The target is a phage associated protein from Neisseriaceae.

Target sequence: MSVKELFKVILDKNKDFPIRTIHRTPMGVLPKPVALSIVQYEDDQGFYLFYLDETGREQTDTYHDTLDSAFKQAEFEFGIRKEEWIQSS

Starting minibinder: QEEKKKYKIKAYISFRGRSRIIGSMKINLNEKELDKLINFLFLILKARAKKVKKGKSFMIFVRIQEIQ

Backbone model:
């Protein structure tokens, strides 16, 4: 089963943006991701917004029925505008 | 006395890079109440994941959003 990365954006570590959403696991509050990607699996028509750590692995993800919803989530959480995304394919 | 804030809380179980939302709520809590609720949700999520993902590795997390 393959996954296709559609868009990626590197978060500016120097950008001062208020914390609006916290991702928490039993081990604690997860750090701010270094990057976001939007991916799609072959067998799923929806879009996954991946919150990536410094090694490039996803810490968490959210599921979206539309690409626009994924863009809106990133804008809400991190202030990422739609034009900041880099199309991967 | 700690001020209560309104939160939207969503609970997730993730398996192999695919998360699924298990529940969502809006609730007014102070920080102590929020911490207790989140720890309780982890107990429920863990129990639920064991029934659904028997013998498989899974991750649980909650997304917490302060709302107006």
């Amino acid at each position: 089963m393959s996954v296709k990365e559609l868009f990626k954006v590197i978060l500016d570590k120097n950008k001062d943006f208020p914390i609006r959403t916290i991702h928490r696991t039993p081990m604690g509050v997860l750090p701010k991701p270094v990057a976001l990607s939007i991916v799609q699996y072959e067998d799923d028509q929806g879009f996954y917004l991946f919150y990536l750590d410094e090694t490039g692995r996803e810490q968490t993800d959210t599921y979206h029925d539309t690409l626009d919803s994924a863009f809106k989530q990133a804008e809400f959480e991190f202030g990422i505008r739609k034009e900041e995304w880099i199309q991967s394919s | 006395q700690e001020e209560k804030k309104k939160y939207k809380i969503k609970a997730y179980i993730s398996f192999r890079g695919r998360s699924r939302i298990i529940g969502s709520m809006k609730i007014n809590l102070n920080e102590k109440e929020l911490d207790k609720l989140i720890n309780f949700l982890f107990l429920i999520l863990k129990a639920r994941a064991k029934k659904v993902k028997k013998g498989k590795s899974f991750m649980i997390f909650v997304r917490i959003q302060e709302i107006q």

All structures here are predicted, and every effect on binding is computed from them rather than measured.

Q: In the binder's helix, Asp35 forms a salt bridge with target Arg24. How would you characterise the predicted outcome of Asp35Asn?

A: Predicted binding is essentially unchanged, so the starting design stays. Asn35 hydrogen-bonds to Arg24, suggesting that a neutral group of similar reach can stand in for the charge.

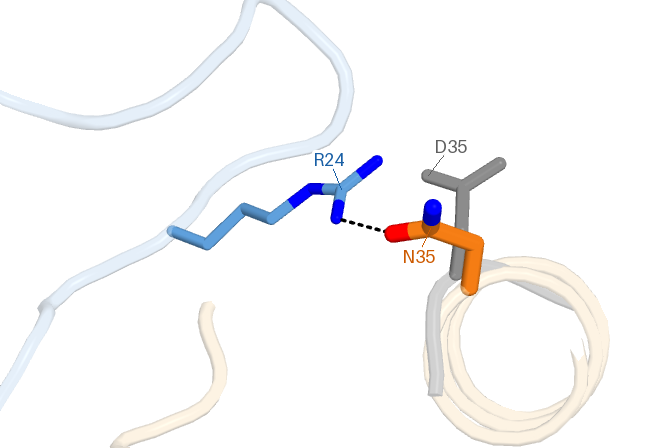
Asp35Asn beside target Arg24, with the old side chain gray, the new one orange and the target's residues blue. Dashes in these pictures mark polar contacts in a single prediction; the discussion ignores those that don't recur across predictions.

Q: Binder Lys46, in the same helix, has no lasting contact with the target. Is the Lys46Ile variant predicted to be a poorer binder?

A: No, it is a far better binder in the model, and becomes the best design so far. Ile46 rests against target Pro26, and binder Arg63 gains a hydrogen bond to target His23. A branched hydrocarbon probably suits the nonpolar proline ring better than a flexible, charged lysine.

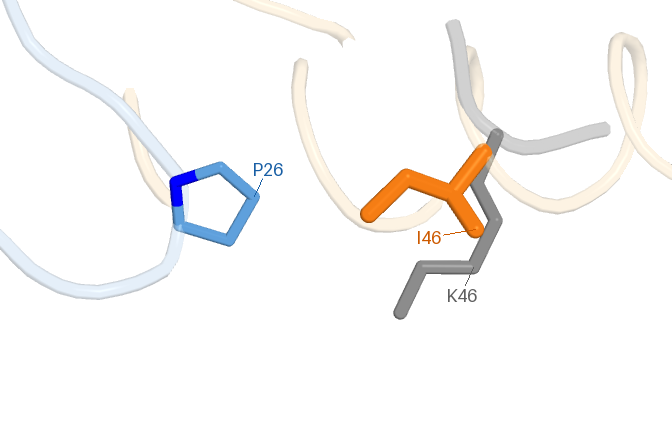
Lys46Ile near target Pro26.

Q: Binder Phe42, in the helix, covers target Arg24, Thr25 and Pro26, while binder Phe61, in the third strand, lies against target Thr25 and Thr60. Does Phe42Leu/Phe61Asn make the modelled binder stickier?

A: No, it is predicted to be far less sticky, and is dropped. Leu42 keeps the same partners and Asn61 hydrogen-bonds to Thr60, but binder Arg63 loses its polar links to target His23 and Glu77. Removing both rings may loosen the packing, though neither substitution can be blamed individually.

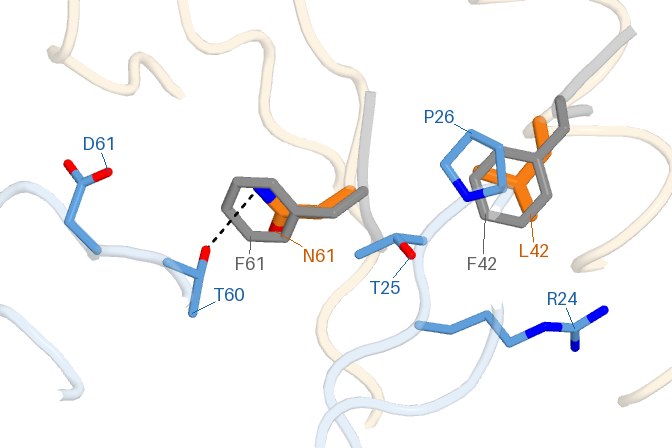
Phe42Leu/Phe61Asn with target Arg24, Thr25, Pro26, Thr60 and Asp61.

Q: Binder Arg16, in a loop, only grazes target Tyr41, and binder Asp35 pairs with target Arg24. What is the computed outcome of Arg16Ala/Asp35Gln?

A: Predicted binding is greatly impaired, and neither substitution is kept. Ala16 makes no persistent contact, Gln35 hardly reaches Arg24, and binder Asn39 loses its hydrogen bond to that arginine. A weakened hold on Arg24 is a plausible cause, but this pair alone cannot establish it.

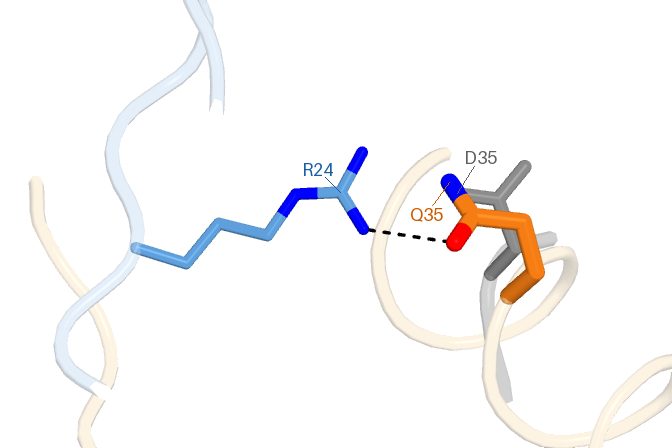
Asp35Gln beside target Arg24.

Q: Near Arg16 and its glancing contact, binder Arg18 in the second strand leans on target Tyr41 and Tyr48 and forms a salt bridge with target Asp43. Is Arg16Phe/Arg18Tyr expected to be a poorer binder than the best design so far?

A: Yes, far poorer by prediction, and it is set aside. The model cannot place this variant reliably, so there are no new contacts to read. Tyrosine cannot replace arginine's charge pairing with Asp43, which may contribute.

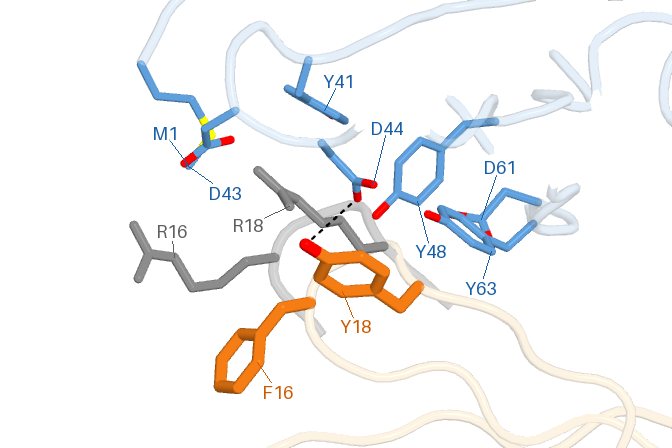
Arg16Phe/Arg18Tyr with target residues including Tyr41, Asp43, Asp44 and Tyr48.

Q: In the third strand, binder Val62 touches target Arg24 and pairs with its backbone. Binder Arg63 lies over target Thr21, His23 and Thr62, with a hydrogen bond to His23 and a salt bridge to target Glu77. Is Val62Thr/Arg63Asn predicted to be stickier?

A: No, the modelled variant is far less sticky and is discarded. No trustworthy bound arrangement emerges. Short polar side chains may cover this part of the target poorly.

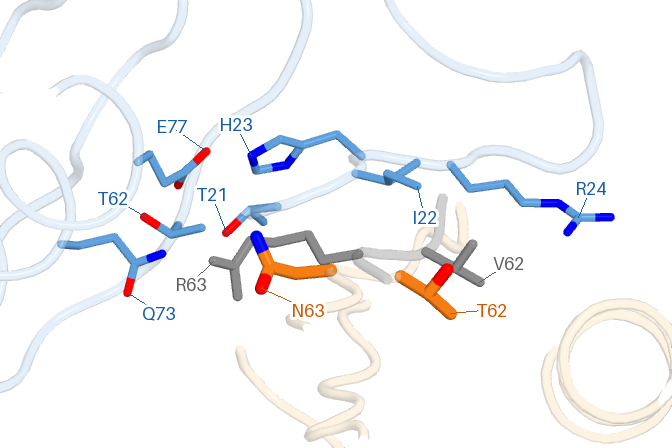
Val62Thr/Arg63Asn with target residues including Thr21, His23, Arg24 and Glu77.

Q: Binder Ile60, also in the third strand, just brushes target Thr25 and Pro26. How does Ile60Phe fare in the prediction?

A: Computed binding is about unchanged, and Ile60 stays. Phe60 only skims those residues and target Arg24, so the larger ring apparently fits without adding useful contact.

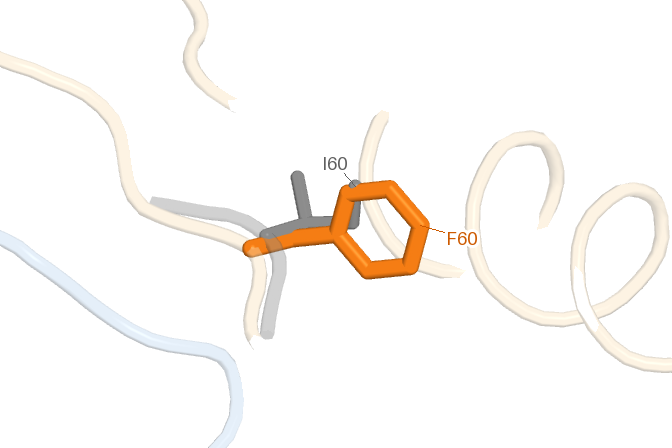
Ile60Phe, with no target residue close enough to be drawn.

Q: Recall that binder Arg16 grazes target Tyr41, and binder Val62 meets target Arg24 through both backbone and side chain. Is Arg16Leu/Val62Tyr a poorer binder in the model?

A: Yes, it is predicted to be poorer, and is not kept. Leu16 remains marginal. Tyr62 keeps the backbone bond but no longer nestles against Arg24, and binder Arg63 loses touch with target Thr62. The ring may be too bulky here, although its effect is not isolated.

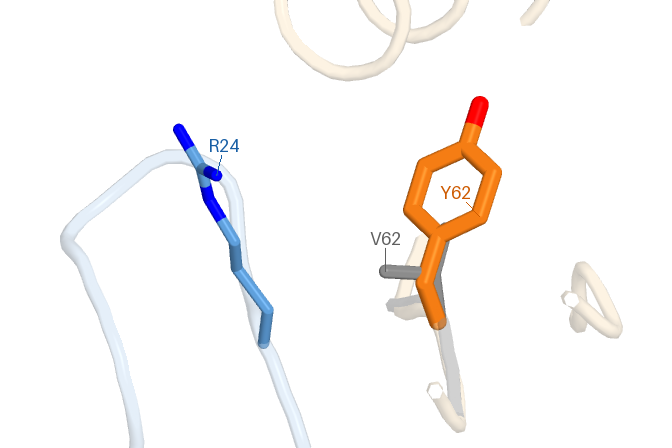
Val62Tyr beside target Arg24.

Q: Binder Asp35 still holds its salt bridge to target Arg24. Does Asp35Gln alone make the predicted complex stickier?

A: No, it is far less sticky in the model, so Asp35 remains. Gln35 has no stable target contact, and the hydrogen bonds from binder Asn39 to target Arg24 and from binder Arg63 to target His23 disappear. This substitution suffices to explain the earlier Arg16Ala/Asp35Gln result. Since neutral asparagine is tolerated, glutamine's extra length is a likelier problem than the missing charge.

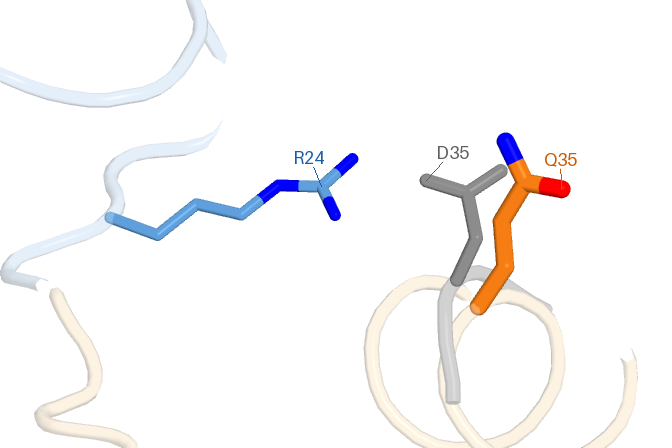
Asp35Gln on its own, beside target Arg24.

Q: Binder Arg63 spans target Thr21, His23, Thr62 and Glu77. Next to it, binder Ile64 pairs with the backbone of target Ile22 and rests against target Arg24. How would you describe the computed outcome of Arg63Asn/Ile64Leu?

A: Predicted binding is severely impaired, with no dependable placement on the target, and the variant is dropped. Both variants containing Asn63 behave this way, which casts suspicion on it, but each carries another substitution.

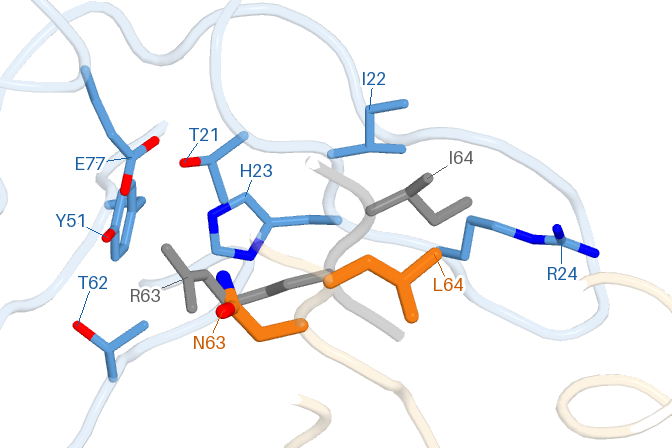
Arg63Asn/Ile64Leu with target residues including Thr21, Ile22, His23, Arg24 and Glu77.

Q: Binder Phe61 lies against target Thr25 and Thr60, and binder Arg63 covers target Thr21, His23 and Thr62 while reaching target Glu77. Is Phe61Lys/Arg63Leu predicted to be a poorer binder?

A: No, it is a better binder in the model, and becomes the best design so far. Lys61 hydrogen-bonds to target Thr60 and the backbone of target Asp61, and forms a salt bridge with that aspartate. Leu63 still covers Thr21 and His23. Binder Arg18 and Arg20 gain salt bridges to target Asp44, while binder Ile46 loses contact with target Pro26. The pair probably works by matching an acidic site while preserving nonpolar cover, and it shows that the Glu77 salt bridge is dispensable in this setting.

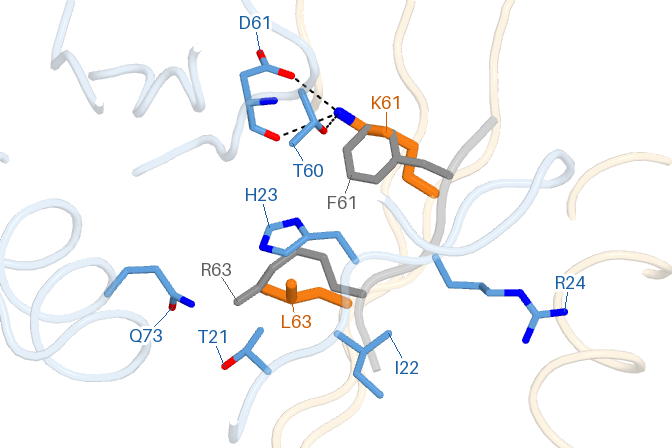
Phe61Lys/Arg63Leu with target residues including Thr21, His23, Thr60 and Asp61.

Q: Binder Val62 now holds target Arg24 only through a backbone hydrogen bond. Does Val62Ala make the modelled binder stickier?

A: No, it is predicted to be about equally sticky, and Val62 stays. Ala62 keeps that bond, so the main chain seems to do most of the work here.

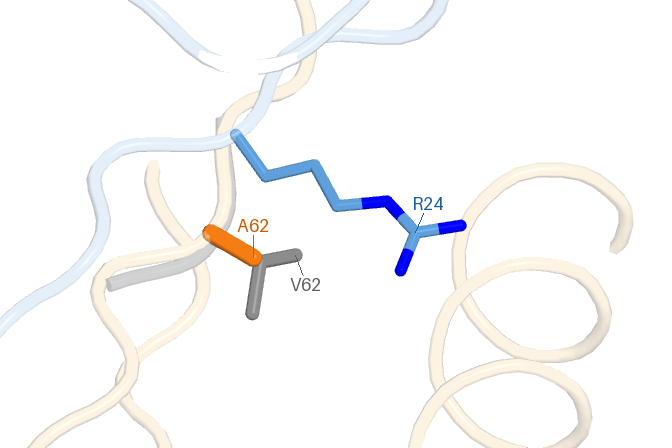
Val62Ala beside target Arg24.

Q: Binder Glu2, in a loop at the start of the chain, makes no regular target contact. Binder Gln65, in the third strand, touches target Thr21 and Phe76 and hydrogen-bonds to target Gln73. What outcome is predicted for Glu2Phe/Gln65Glu?

A: Computed binding improves, making this the best design so far. Phe2 also stays off the target, Glu65 keeps the same partners, and binder Ile64 gains side-chain contact with target Ile22. These small changes do not clearly explain the gain, and neither substitution can take sole credit.

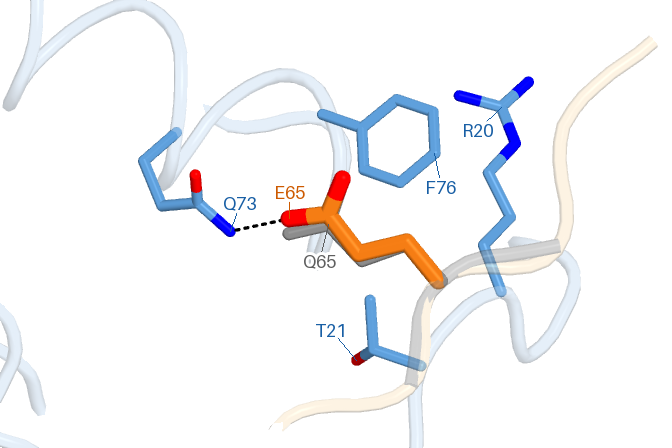
Gln65Glu with target Arg20, Thr21, Gln73 and Phe76.

Q: Binder Ile60 brushes target Thr25 and Pro26, and binder Glu66, in the same strand, pairs with the backbone of target Arg20. Is Ile60Ala/Glu66Asn expected to be a poorer binder?

A: Yes, it is poorer by prediction, and is not adopted. Both new residues keep the old contacts, yet binder Arg18 loses its salt bridge to target Asp44 and binder Ile64 leaves target Arg24. The effect may be indirect.

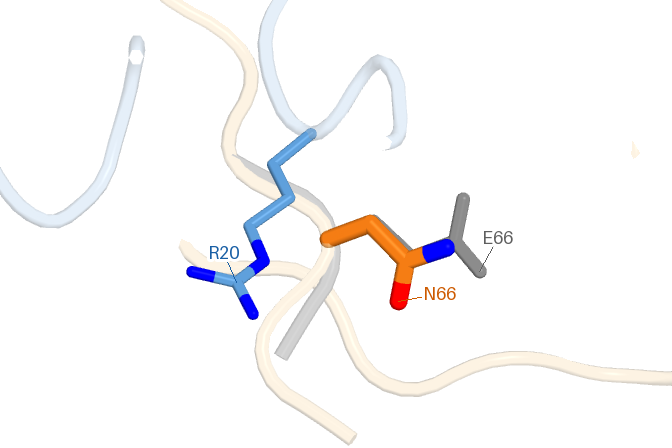
Glu66Asn, from the paired variant, beside target Arg20.

Q: With binder Glu66 bonded to the backbone of target Arg20, is Glu66Asn alone predicted to be stickier?

A: No, it is about equally sticky in the model, and Glu66 stays. Asn66 preserves the backbone bond, which probably matters more than the charge.

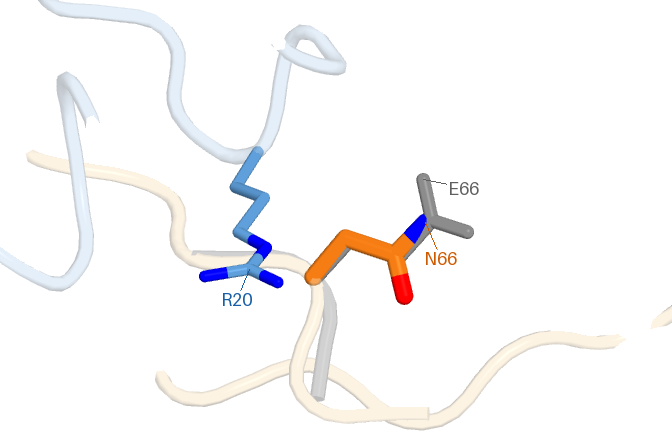
Glu66Asn on its own, beside target Arg20.

Q: Binder Ile60 has only its light contact with target Thr25 and Pro26. How would you characterise the predicted outcome of Ile60Ala alone?

A: Predicted binding is impaired, so Ile60 stays, and this substitution likely accounts for the paired result. Ala60 skims the same residues, so target contacts do not explain the loss. As phenylalanine is tolerated, nonpolar bulk here may support the binder's own fold.

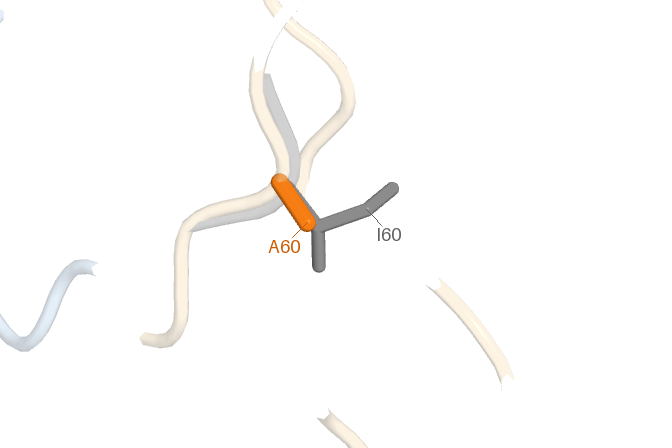
Ile60Ala, with no target residue near enough to be shown.

The best design overall carries Glu2Phe/Lys46Ile/Phe61Lys/Arg63Leu/Gln65Glu. It has a confidently modelled interface and is predicted to bind far better than the starting design.

Final sequence: QFEKKKYKIKAYISFRGRSRIIGSMKINLNEKELDKLINFLFLILIARAKKVKKGKSFMIKVLIEEIQ

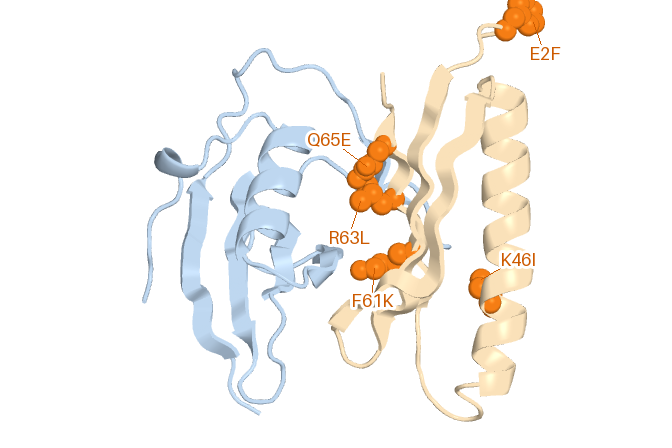
The final complex, with the target pale blue, the binder pale orange and the side chains that differ from the start as orange spheres.

The predictions favor a binder strand that pairs through positions 62, 64 and 66 with the backbone of target Arg24, Ile22 and Arg20. Along it, they favor lysine at 61 for target Thr60 and Asp61 together with leucine at 63 over target Thr21 and His23, a small side chain at 62, and a bulky nonpolar one at 60. Glutamate at 65, which arrives together with Phe2, meets target Gln73 and Phe76.

In the binder's helix, the models favor a short aspartate or asparagine at 35, with Ile38, Asn39 and Phe42 also surrounding target Arg24. They prefer isoleucine to lysine at 46, although its contact with target Pro26 does not persist. Binder Arg18 and Arg20 supply positive charge to the patch formed by target Asp43 and Asp44.

The predictions argue most clearly against glutamine at binder position 35 and alanine at 60. Asn63, Tyr62, Tyr18 and the combined loss of Phe42 and Phe61 in the binder also warrant caution, though that evidence comes only from paired substitutions.